The starting design was a 123-residue nanobody directed at a DsrE family protein from a Clostridiaceae bacterium. All structures and binding outcomes here were predicted by computation, and none was measured.

Target sequence: MKENYRKVIFHIDEIEKWTVLLANLGNLLVDQTTTGWSVDVLVNGAAAKVFKNNLKDDLYIEKMAVLSDQGVKFTVCNNSLRGLTIAPADLPAFLTVVPTGVVYLVQQQADGYAYIKP

Starting design: QVQLVESGGGLVQAGGSLRLSCAASGSILEIYLAGWYRQAPGKERELVAAILRSGRLYYADSVKGRFTISRDNAKNTVYLQMNSLKPEDTAVYYCNFDAVIKVGTRTGVQDYWGKGTPVTVSS

Co-folded model of the target and the binder:
């Protein structure tokens, strides 16, 4: 029997969705049925604004850093960074930059990732 | 089980001071983010002050210079010193801790909220 949904990718492209996304990730990690799951996040569009110099958004960065320590993989679309004039060198170390976010989403889903957009 | 208990609220005249306390009880956890929120009637809950993992402090513009957040790690307690209080500071104040927790053989993250402590500032 083929394993389903042991891999999940969350997609965030709206800045106002960070609170609910981070809550969903926390809930997923404490659920007993998700032991061993691969958990991935793609950030693109306006949601990437969280990585600009904004003191309030540092709270979200702190939550992401702790979730990354727990095994969540955060990725960000390079096209979005360029559109927002964010240098990759200014990003938190836990982020992985991918060239094109939508291509990454297609690749991960083809590799068996469930897709969730909060 | 982790529980947060707020104290120190109440009725105060404008220009006065209050000190809110929030103590975590239960198992010892890593608390990586602690903060105070407030919600006035008919308004959305807003972040007032926070202590980040690095020790950096955040304050909402409306409270800068009047409010001070601090933490006593030995007591797992966070404080909000509120000076020069104004009627517009009237709200229910909630403390929030974000923590790393142990779930079986793995770790997870969870946030915890206090029940809220009312603060009324009369003119």
């Amino acid at each position: 029997m083929k394993e389903n949904y042991r891999k999940v990718i969350f997609h965030i492209d709206e800045i106002e969705k960070w609170t609910v996304l981070l809550a969903n990730l926390g809930n997923l990690l404490v659920d007993q049925t998700t032991t061993g799951w691969s958990v991935d996040v793609l950030v693109n569009g306006a949601a990437a604004k969280v990585f600009k110099n904004n003191l309030k958004d540092d709270l979200y960065i702190e939550k992401m850093a702790v979730l990354s320590d727990q095994g969540v993989k955060f990725t960000v679309c390079n096209n979005s960074l360029r559109g927002l004039t964010i240098a990759p060198a200014d990003l938190p170390a836990f982020l992985t930059v991918v060239p094109t976010g939508v291509v990454y989403l297609v690749q991960q889903q083809a590799d068996g990732y469930a897709y969730i957009k909060p | 089980q982790v529980q947060l208990v707020e104290s120190g609220g109440g009725l105060v005249q404008a220009g006065g001071s209050l000190r809110l306390s929030c103590a975590a009880s239960g198992s010892i956890l890593e608390i990586y983010l602690a903060g105070w929120y407030r919600q006035a009637p008919g308004k959305e809950r807003e972040l007032v002050a926070a202590i980040l993992r690095s020790g950096r402090l955040y304050y909402a513009d409306s409270v800068k210079g009047r409010f001070t957040i601090s933490r006593d790690n030995a007591k797992n307690t966070v404080y909000l010193q509120m000076n020069s209080l104004k009627p517009e500071d009237t709200a229910v104040y909630y403390c929030n801790f974000d923590a790393v927790i142990k779930v079986g053989t793995r770790t997870g993250v969870q946030d915890y909220w206090g029940k809220g402590t009312p603060v009324t500032v009369s003119s």

Residues are numbered sequentially along each chain, not by an antibody scheme. The nanobody lay across two target helices and their neighboring loops. From CDR1, Y32 rested against the target's E62, K63 and V66, while L33 met its L59. From CDR2, L52 and Y58 covered the target's 55–59 loop, and R53 formed a salt bridge with its D69.

CDR3 spanned both helices. Its D98 paired with the target's K63, T107 and V109 lay against the target's V66, L67 and Q70 between them, and I101 and V103 covered the target's V30. The binder's R106 reached the end of that helix, hydrogen bonding to the target's L29 backbone and T34.

The first mutant, R106H+T107S+G108T, ranked far worse than the starting design. No reliable complex emerged, so its new contacts are unknown. Histidine lacks the reach that let R106 bond to the target's L29 and T34, serine offers less surface to its Q70, and threonine restricts a backbone that glycine left flexible. Any of these could have contributed.

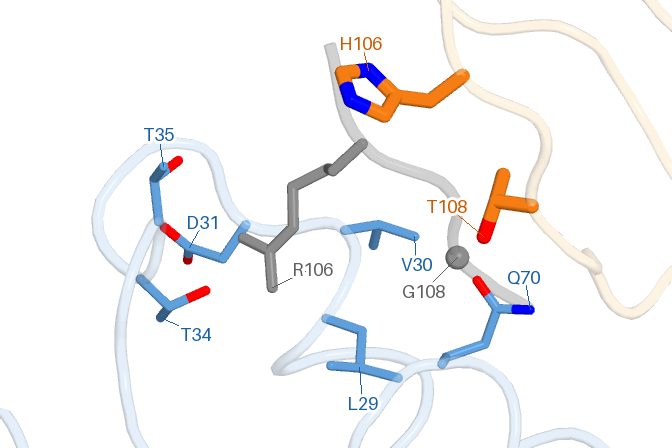
R106H and G108T are laid onto the earlier design's pose near target L29, V30, T34 and Q70, with old side chains gray, new ones orange and target residues blue. Only one of the repeated predictions is pictured each time, with dashes for its possible hydrogen bonds; only those that persist from model to model count as bonds in the text.

With Y32W+L52H+V109F, computed binding went down sharply. The model could not place this binder with confidence. All three original residues had touched the target, with V109 against its V66 and L67. Larger rings at 32 and 109 may have crowded the helix, or the more polar histidine may have suited the target's L59 poorly.

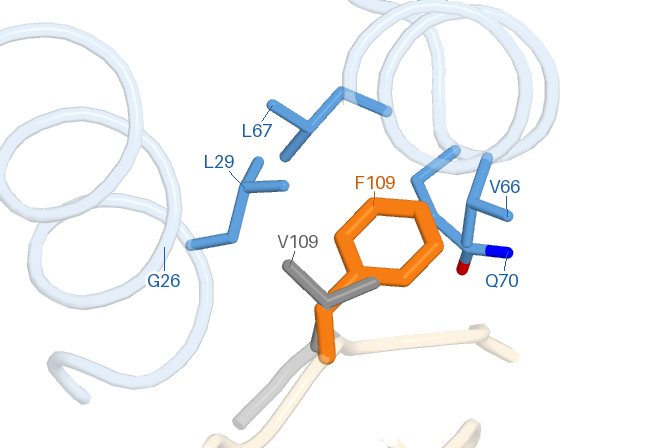
V109F is laid onto the earlier design's pose among target G26, L29, V66, L67 and Q70.

Y32R alone brought a large predicted loss. Arginine might seem a good partner for the target's E62, but the tyrosine also covered its K63 and V66, and no dependable pose remained without it. The likely lesson is that the ring's broad surface mattered, and that a positive charge beside the target's lysine was a poor substitute.

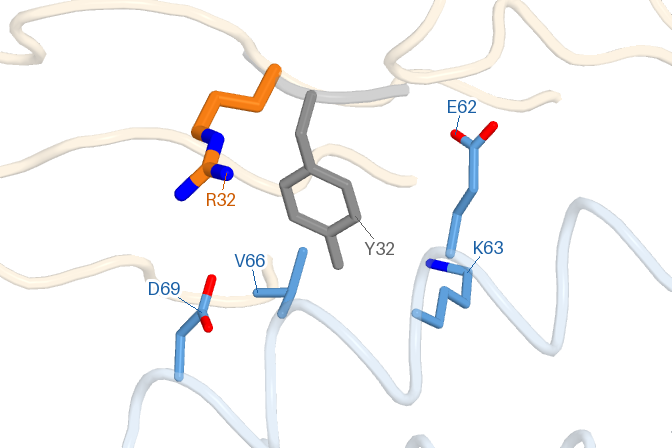
Y32R is shown with target E62, K63, V66 and D69.

Y58M left computed binding about unchanged. Tyrosine had lain against the target's L55 and K56, whereas methionine met L55 and L59. Elsewhere, the binder's L52 lost the target's L59, and R53 gained its V66. The mutant seems to have traded one set of contacts for a comparable one.

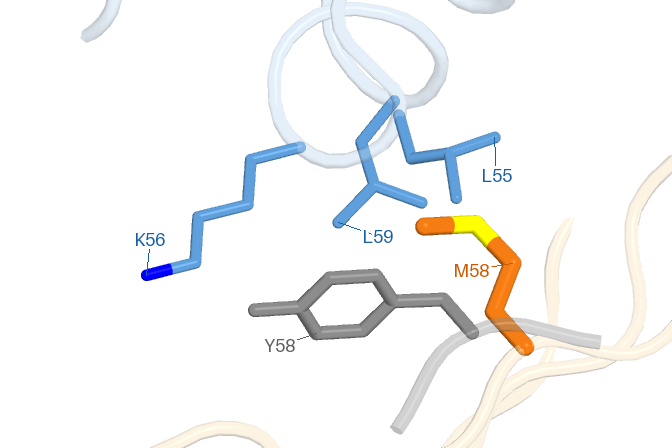
Y58M is shown beside target L55, K56 and L59.

L52S+R53K+R106P was computed to be strongly unfavorable, and it yielded no trustworthy complex. Serine removed much of the side chain that had met the target's D58 and L59, and lysine altered the partner of its D69. Proline cannot donate the hydrogen bonds that R106 made. The individual costs could not be separated.

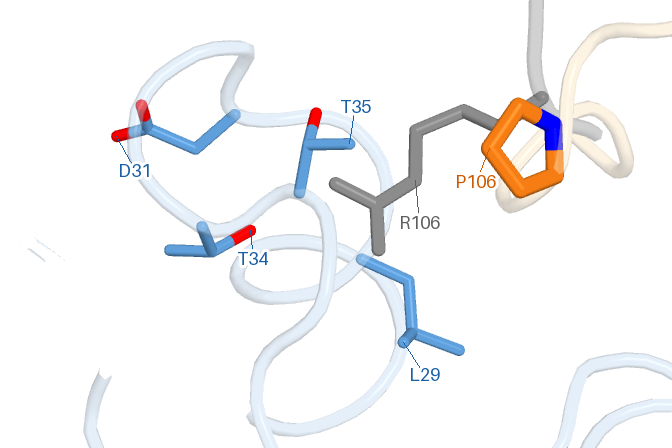
R106P is shown near target L29, D31, T34 and T35.

L33V+R56G+G108L also ranked much worse. The binder's L33 had contacted the target's L59, while R56 only grazed its D58, and G108 its V30 and Q70. With no convincing pose to inspect, a shorter reach at 33, a lost charge at 56 and crowding at 108 all remained possible causes.

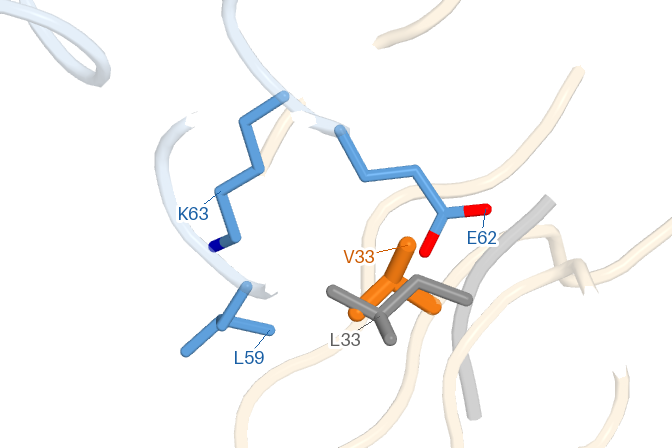
L33V is shown with target L59, E62 and K63.

For Y32N+A50S+Q110H, the result was a steep predicted loss. Here too the binder had no well-defined placement. A50 had only brushed the target's L59, and Q110 its N27 and V30. Since replacing Y32 alone had already been costly, the missing ring is the natural suspect, although this mutant did not isolate it.

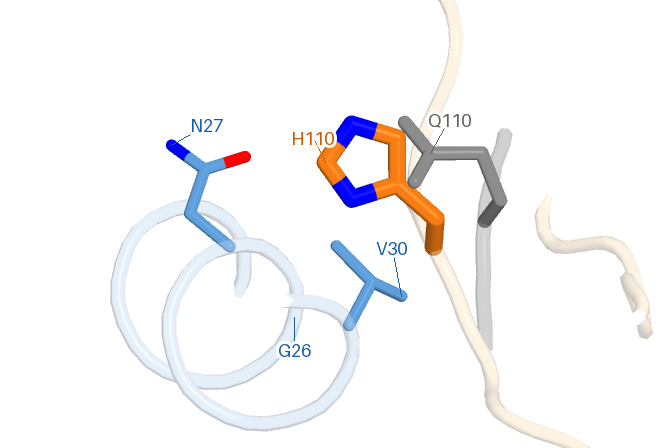
Q110H is shown near target G26, N27 and V30.

V100L produced a large predicted gain and became the best design so far. Valine had scarcely reached the target's V66 and Q70, but leucine, longer by one carbon, settled against V66. The binder's Q110 also gained contact with the target's V30. Extending a nonpolar side chain toward a nonpolar helix face probably filled a gap and helped seat CDR3.

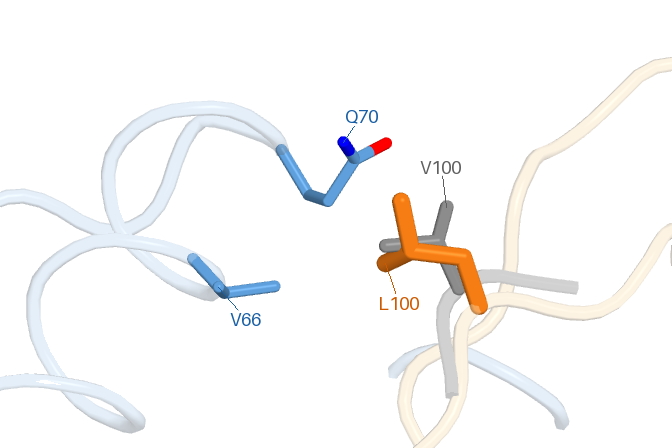
V100L is shown beside target V66 and Q70.

On this new background, R56K made no appreciable difference to the ranking and was not kept. The binder's R56 now formed a salt bridge with the target's D58, which lysine preserved while also touching L55. The binder's L33 and A50 gained contacts, and R106 lost a hydrogen bond to the target's T35. Either positive side chain apparently served.

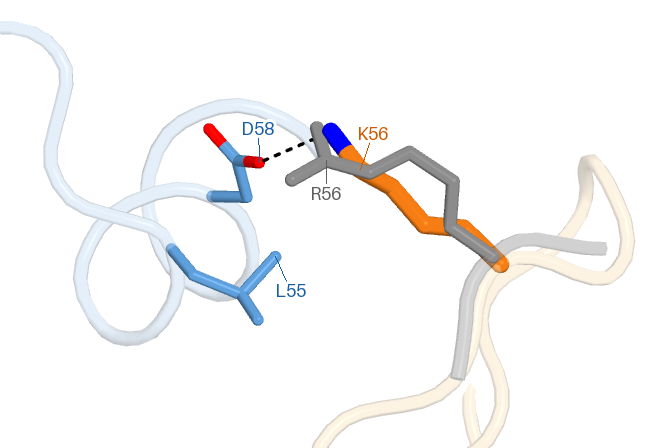
R56K is shown with target L55 and D58.

R106Y sent computed binding far down. In the best design so far, this arginine hydrogen bonded to the backbone of the target's L29 and D31, and to T34 and T35. The tyrosine mutant could not be docked with confidence. Backbone carbonyls at the end of a helix suit a positive group with several hydrogen bond donors, an arrangement that a single hydroxyl on a rigid ring probably could not reproduce.

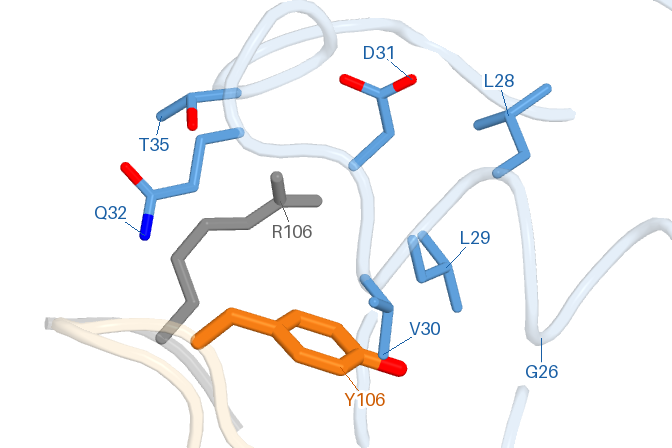
R106Y is shown among target L29, V30, D31, Q32 and T35.

Y58Q was computed to be roughly neutral and was set aside. Glutamine exchanged the ring's contacts with the target's L55 and K56 for hydrogen bonds to the L55 backbone and D58. Together with the methionine result, this suggested that binder position 58 could work through either polar or nonpolar contacts.

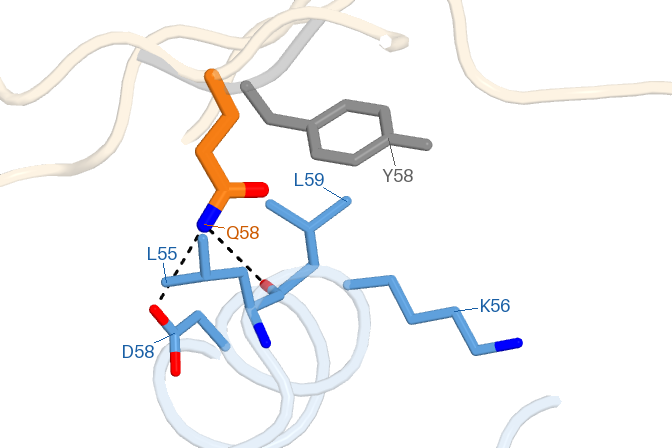
Y58Q is shown beside target L55, K56, D58 and L59.

I101N+V103T+G104N ranked far below the best design so far. V103 had rested on the target's V30 and Q32, with I101 and G104 making only glancing contacts there. The mutant had no credible pose. Adding polar groups around the target's nonpolar V30 may have been costly, as may removing a glycine that helped the loop turn.

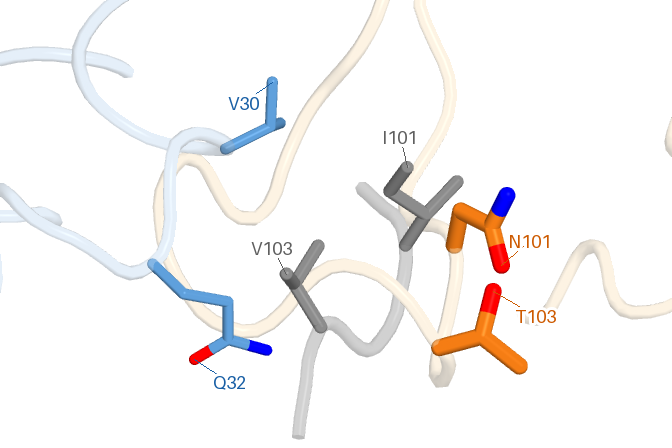
V103T and I101N are laid onto the earlier design's pose near target V30 and Q32.

With D98M, computed binding went up, and the mutation was carried forward alongside V100L. The aspartate's original salt bridge to the target's K63 had by then faded to a slight touch. Methionine lay against K63, V66 and L67, probably benefiting from the fact that most of a lysine side chain is hydrocarbon. The pose also shifted, moving the binder's L33 from the target's L59 onto E62, K63 and V66. The binder's Y32 lost the target's K63, and L52 lost its D58, so the gain may reflect the whole rearrangement.

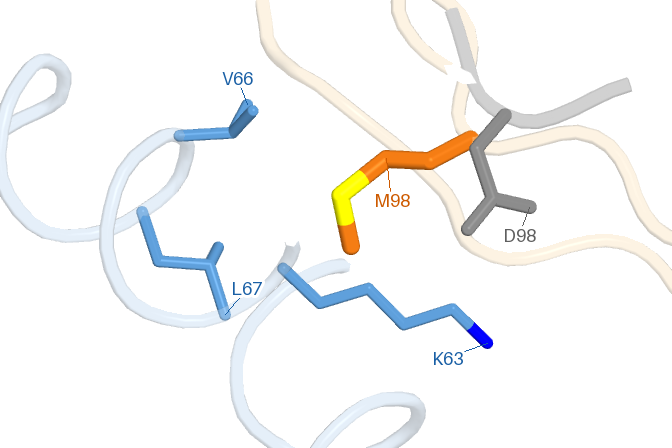
D98M is shown with target K63, V66 and L67.

L52F+R56E+R106D was a predicted loss against the design carrying M98. Phenylalanine met the target's L59 in place of L55 and E62, and glutamate made no lasting contact. Aspartate at 106 only skimmed the target's T35, giving up the arginine's hydrogen bonds. A short, negative side chain is a poor match for backbone carbonyls, which plausibly explains part of the loss, though other CDR3 contacts changed too.

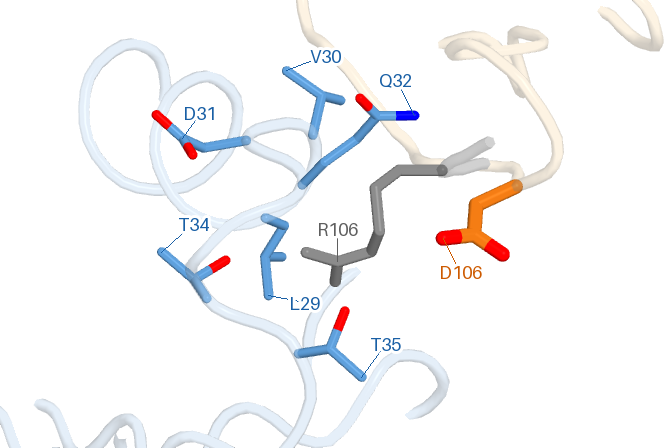
R106D is shown near target L29, V30, D31, Q32, T34 and T35.

L33I+Y58N+Q110K ranked better, and all three mutations entered the best design so far. Isoleucine kept leucine's contacts with the target's E62, K63 and V66. Asparagine hydrogen bonded to the target's L55 backbone, where tyrosine had bonded to that of K56. Lysine stayed against the target's G26 but replaced a bond to its backbone with one to N27. The binder's I101 also gained the target's V30, while V109 lost its L67. No single mutation could be credited.

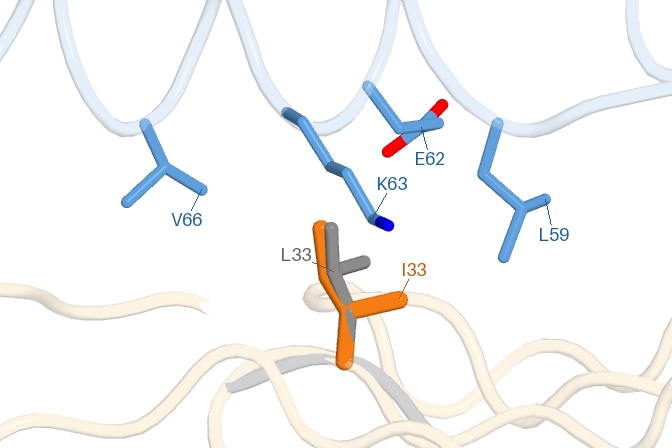
L33I is shown beside target L59, E62, K63 and V66.

Computed binding dropped a long way with L52S+R53K+T105G. Serine made only faint contact with the target's E62, where leucine had covered both L55 and E62. Lysine failed to keep the salt bridge to the target's D69, and glycine lost the hydrogen bond to its Q32. New contacts, including a salt bridge from the binder's R56 to the target's E62, evidently did not compensate. Keeping a charge does not guarantee keeping its partner.

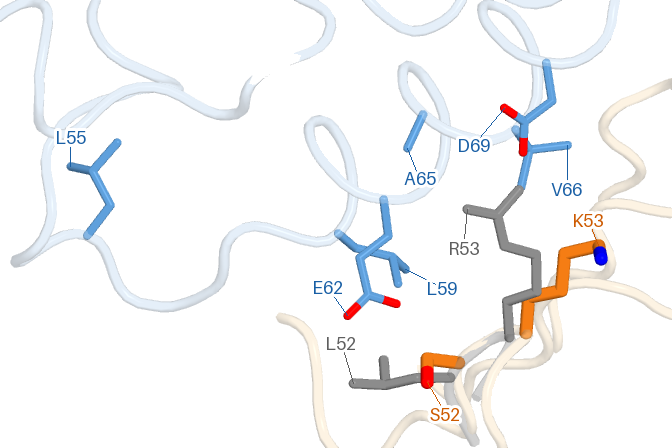
L52S and R53K are shown with target L55, L59, E62, V66 and D69.

I33K+R53N+R106K was computed to be highly unfavorable. No reliable pose was found. The mutant put a positive charge beside the target's K63 and V66 and removed the one paired with its D69. Lysine at 106 kept the charge but lacked arginine's flat, branched hydrogen bonding group. Each was a plausible liability.

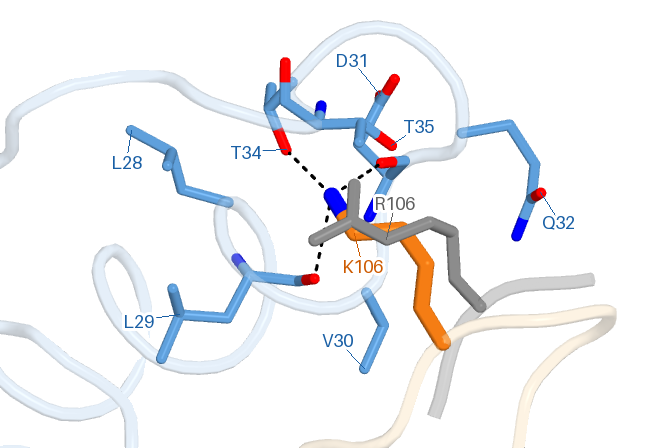
R106K is shown among target L29, V30, D31, Q32, T34 and T35.

I33N on its own ranked worse. Isoleucine had fitted against the target's E62, K63 and V66, whereas asparagine only brushed these and L59. The binder's Y37 gained contact and a hydrogen bond with the target's D58, but the balance was still a predicted loss. Position 33 therefore seemed to need nonpolar bulk, even between charged neighbors.

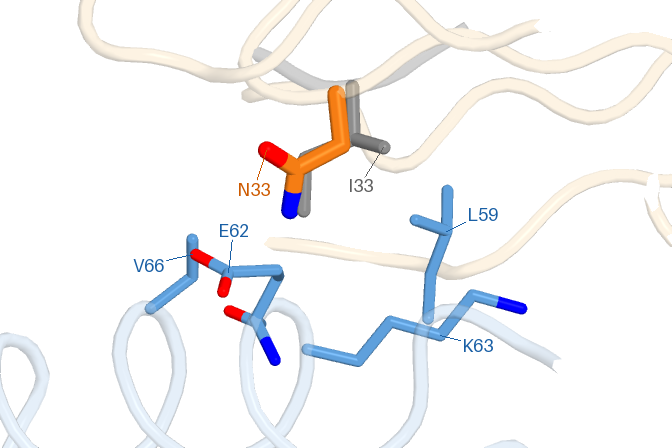
I33N is shown with target L59, E62, K63 and V66.

The best design overall was L33I+Y58N+D98M+V100L+Q110K. It ranked far better than the starting design, and its interface was predicted with confidence.

Final design: QVQLVESGGGLVQAGGSLRLSCAASGSILEIYIAGWYRQAPGKERELVAAILRSGRLNYADSVKGRFTISRDNAKNTVYLQMNSLKPEDTAVYYCNFMALIKVGTRTGVKDYWGKGTPVTVSS

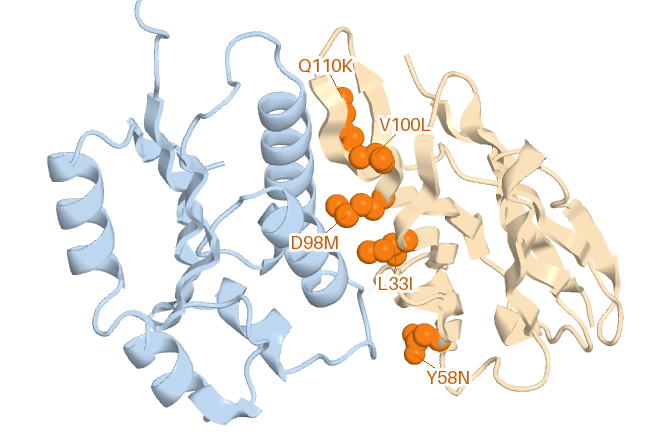
The whole final complex is shown with the target pale blue, the binder pale orange and the side chains that differ from the start as orange spheres.

The predictions favor a binder that covers the target's helix around K63, V66 and L67 with nonpolar side chains. In the final model, Y32, I33, M98 and V109 did this, while the binder's N96 and D111 supplied a hydrogen bond and a salt bridge to K63. Leucine was strongly favored over valine at 100, although it was not among the main contacts in the final pose, so its role there may have been indirect.

On the other helix, the models favor keeping nonpolar I101 and V103 over the target's V30, and above all arginine at 106 to bond with the target's L29 and D31 backbone and its T34 and T35. Every mutant that replaced this arginine ranked worse. The binder's R53, paired with the target's D69, and L52, against its L55 and E62, also look worth keeping, though they were only changed in combinations. Along the target's 55–59 loop, where framework L47 also made contact, there was more freedom: binder position 58 accepted varied side chains, and 56 took either arginine or lysine.

The predictions argue against replacing the ring at 32, putting a polar residue at 33, giving up either anchoring arginine, or making the CDR3 tip more polar where it meets the target's V30.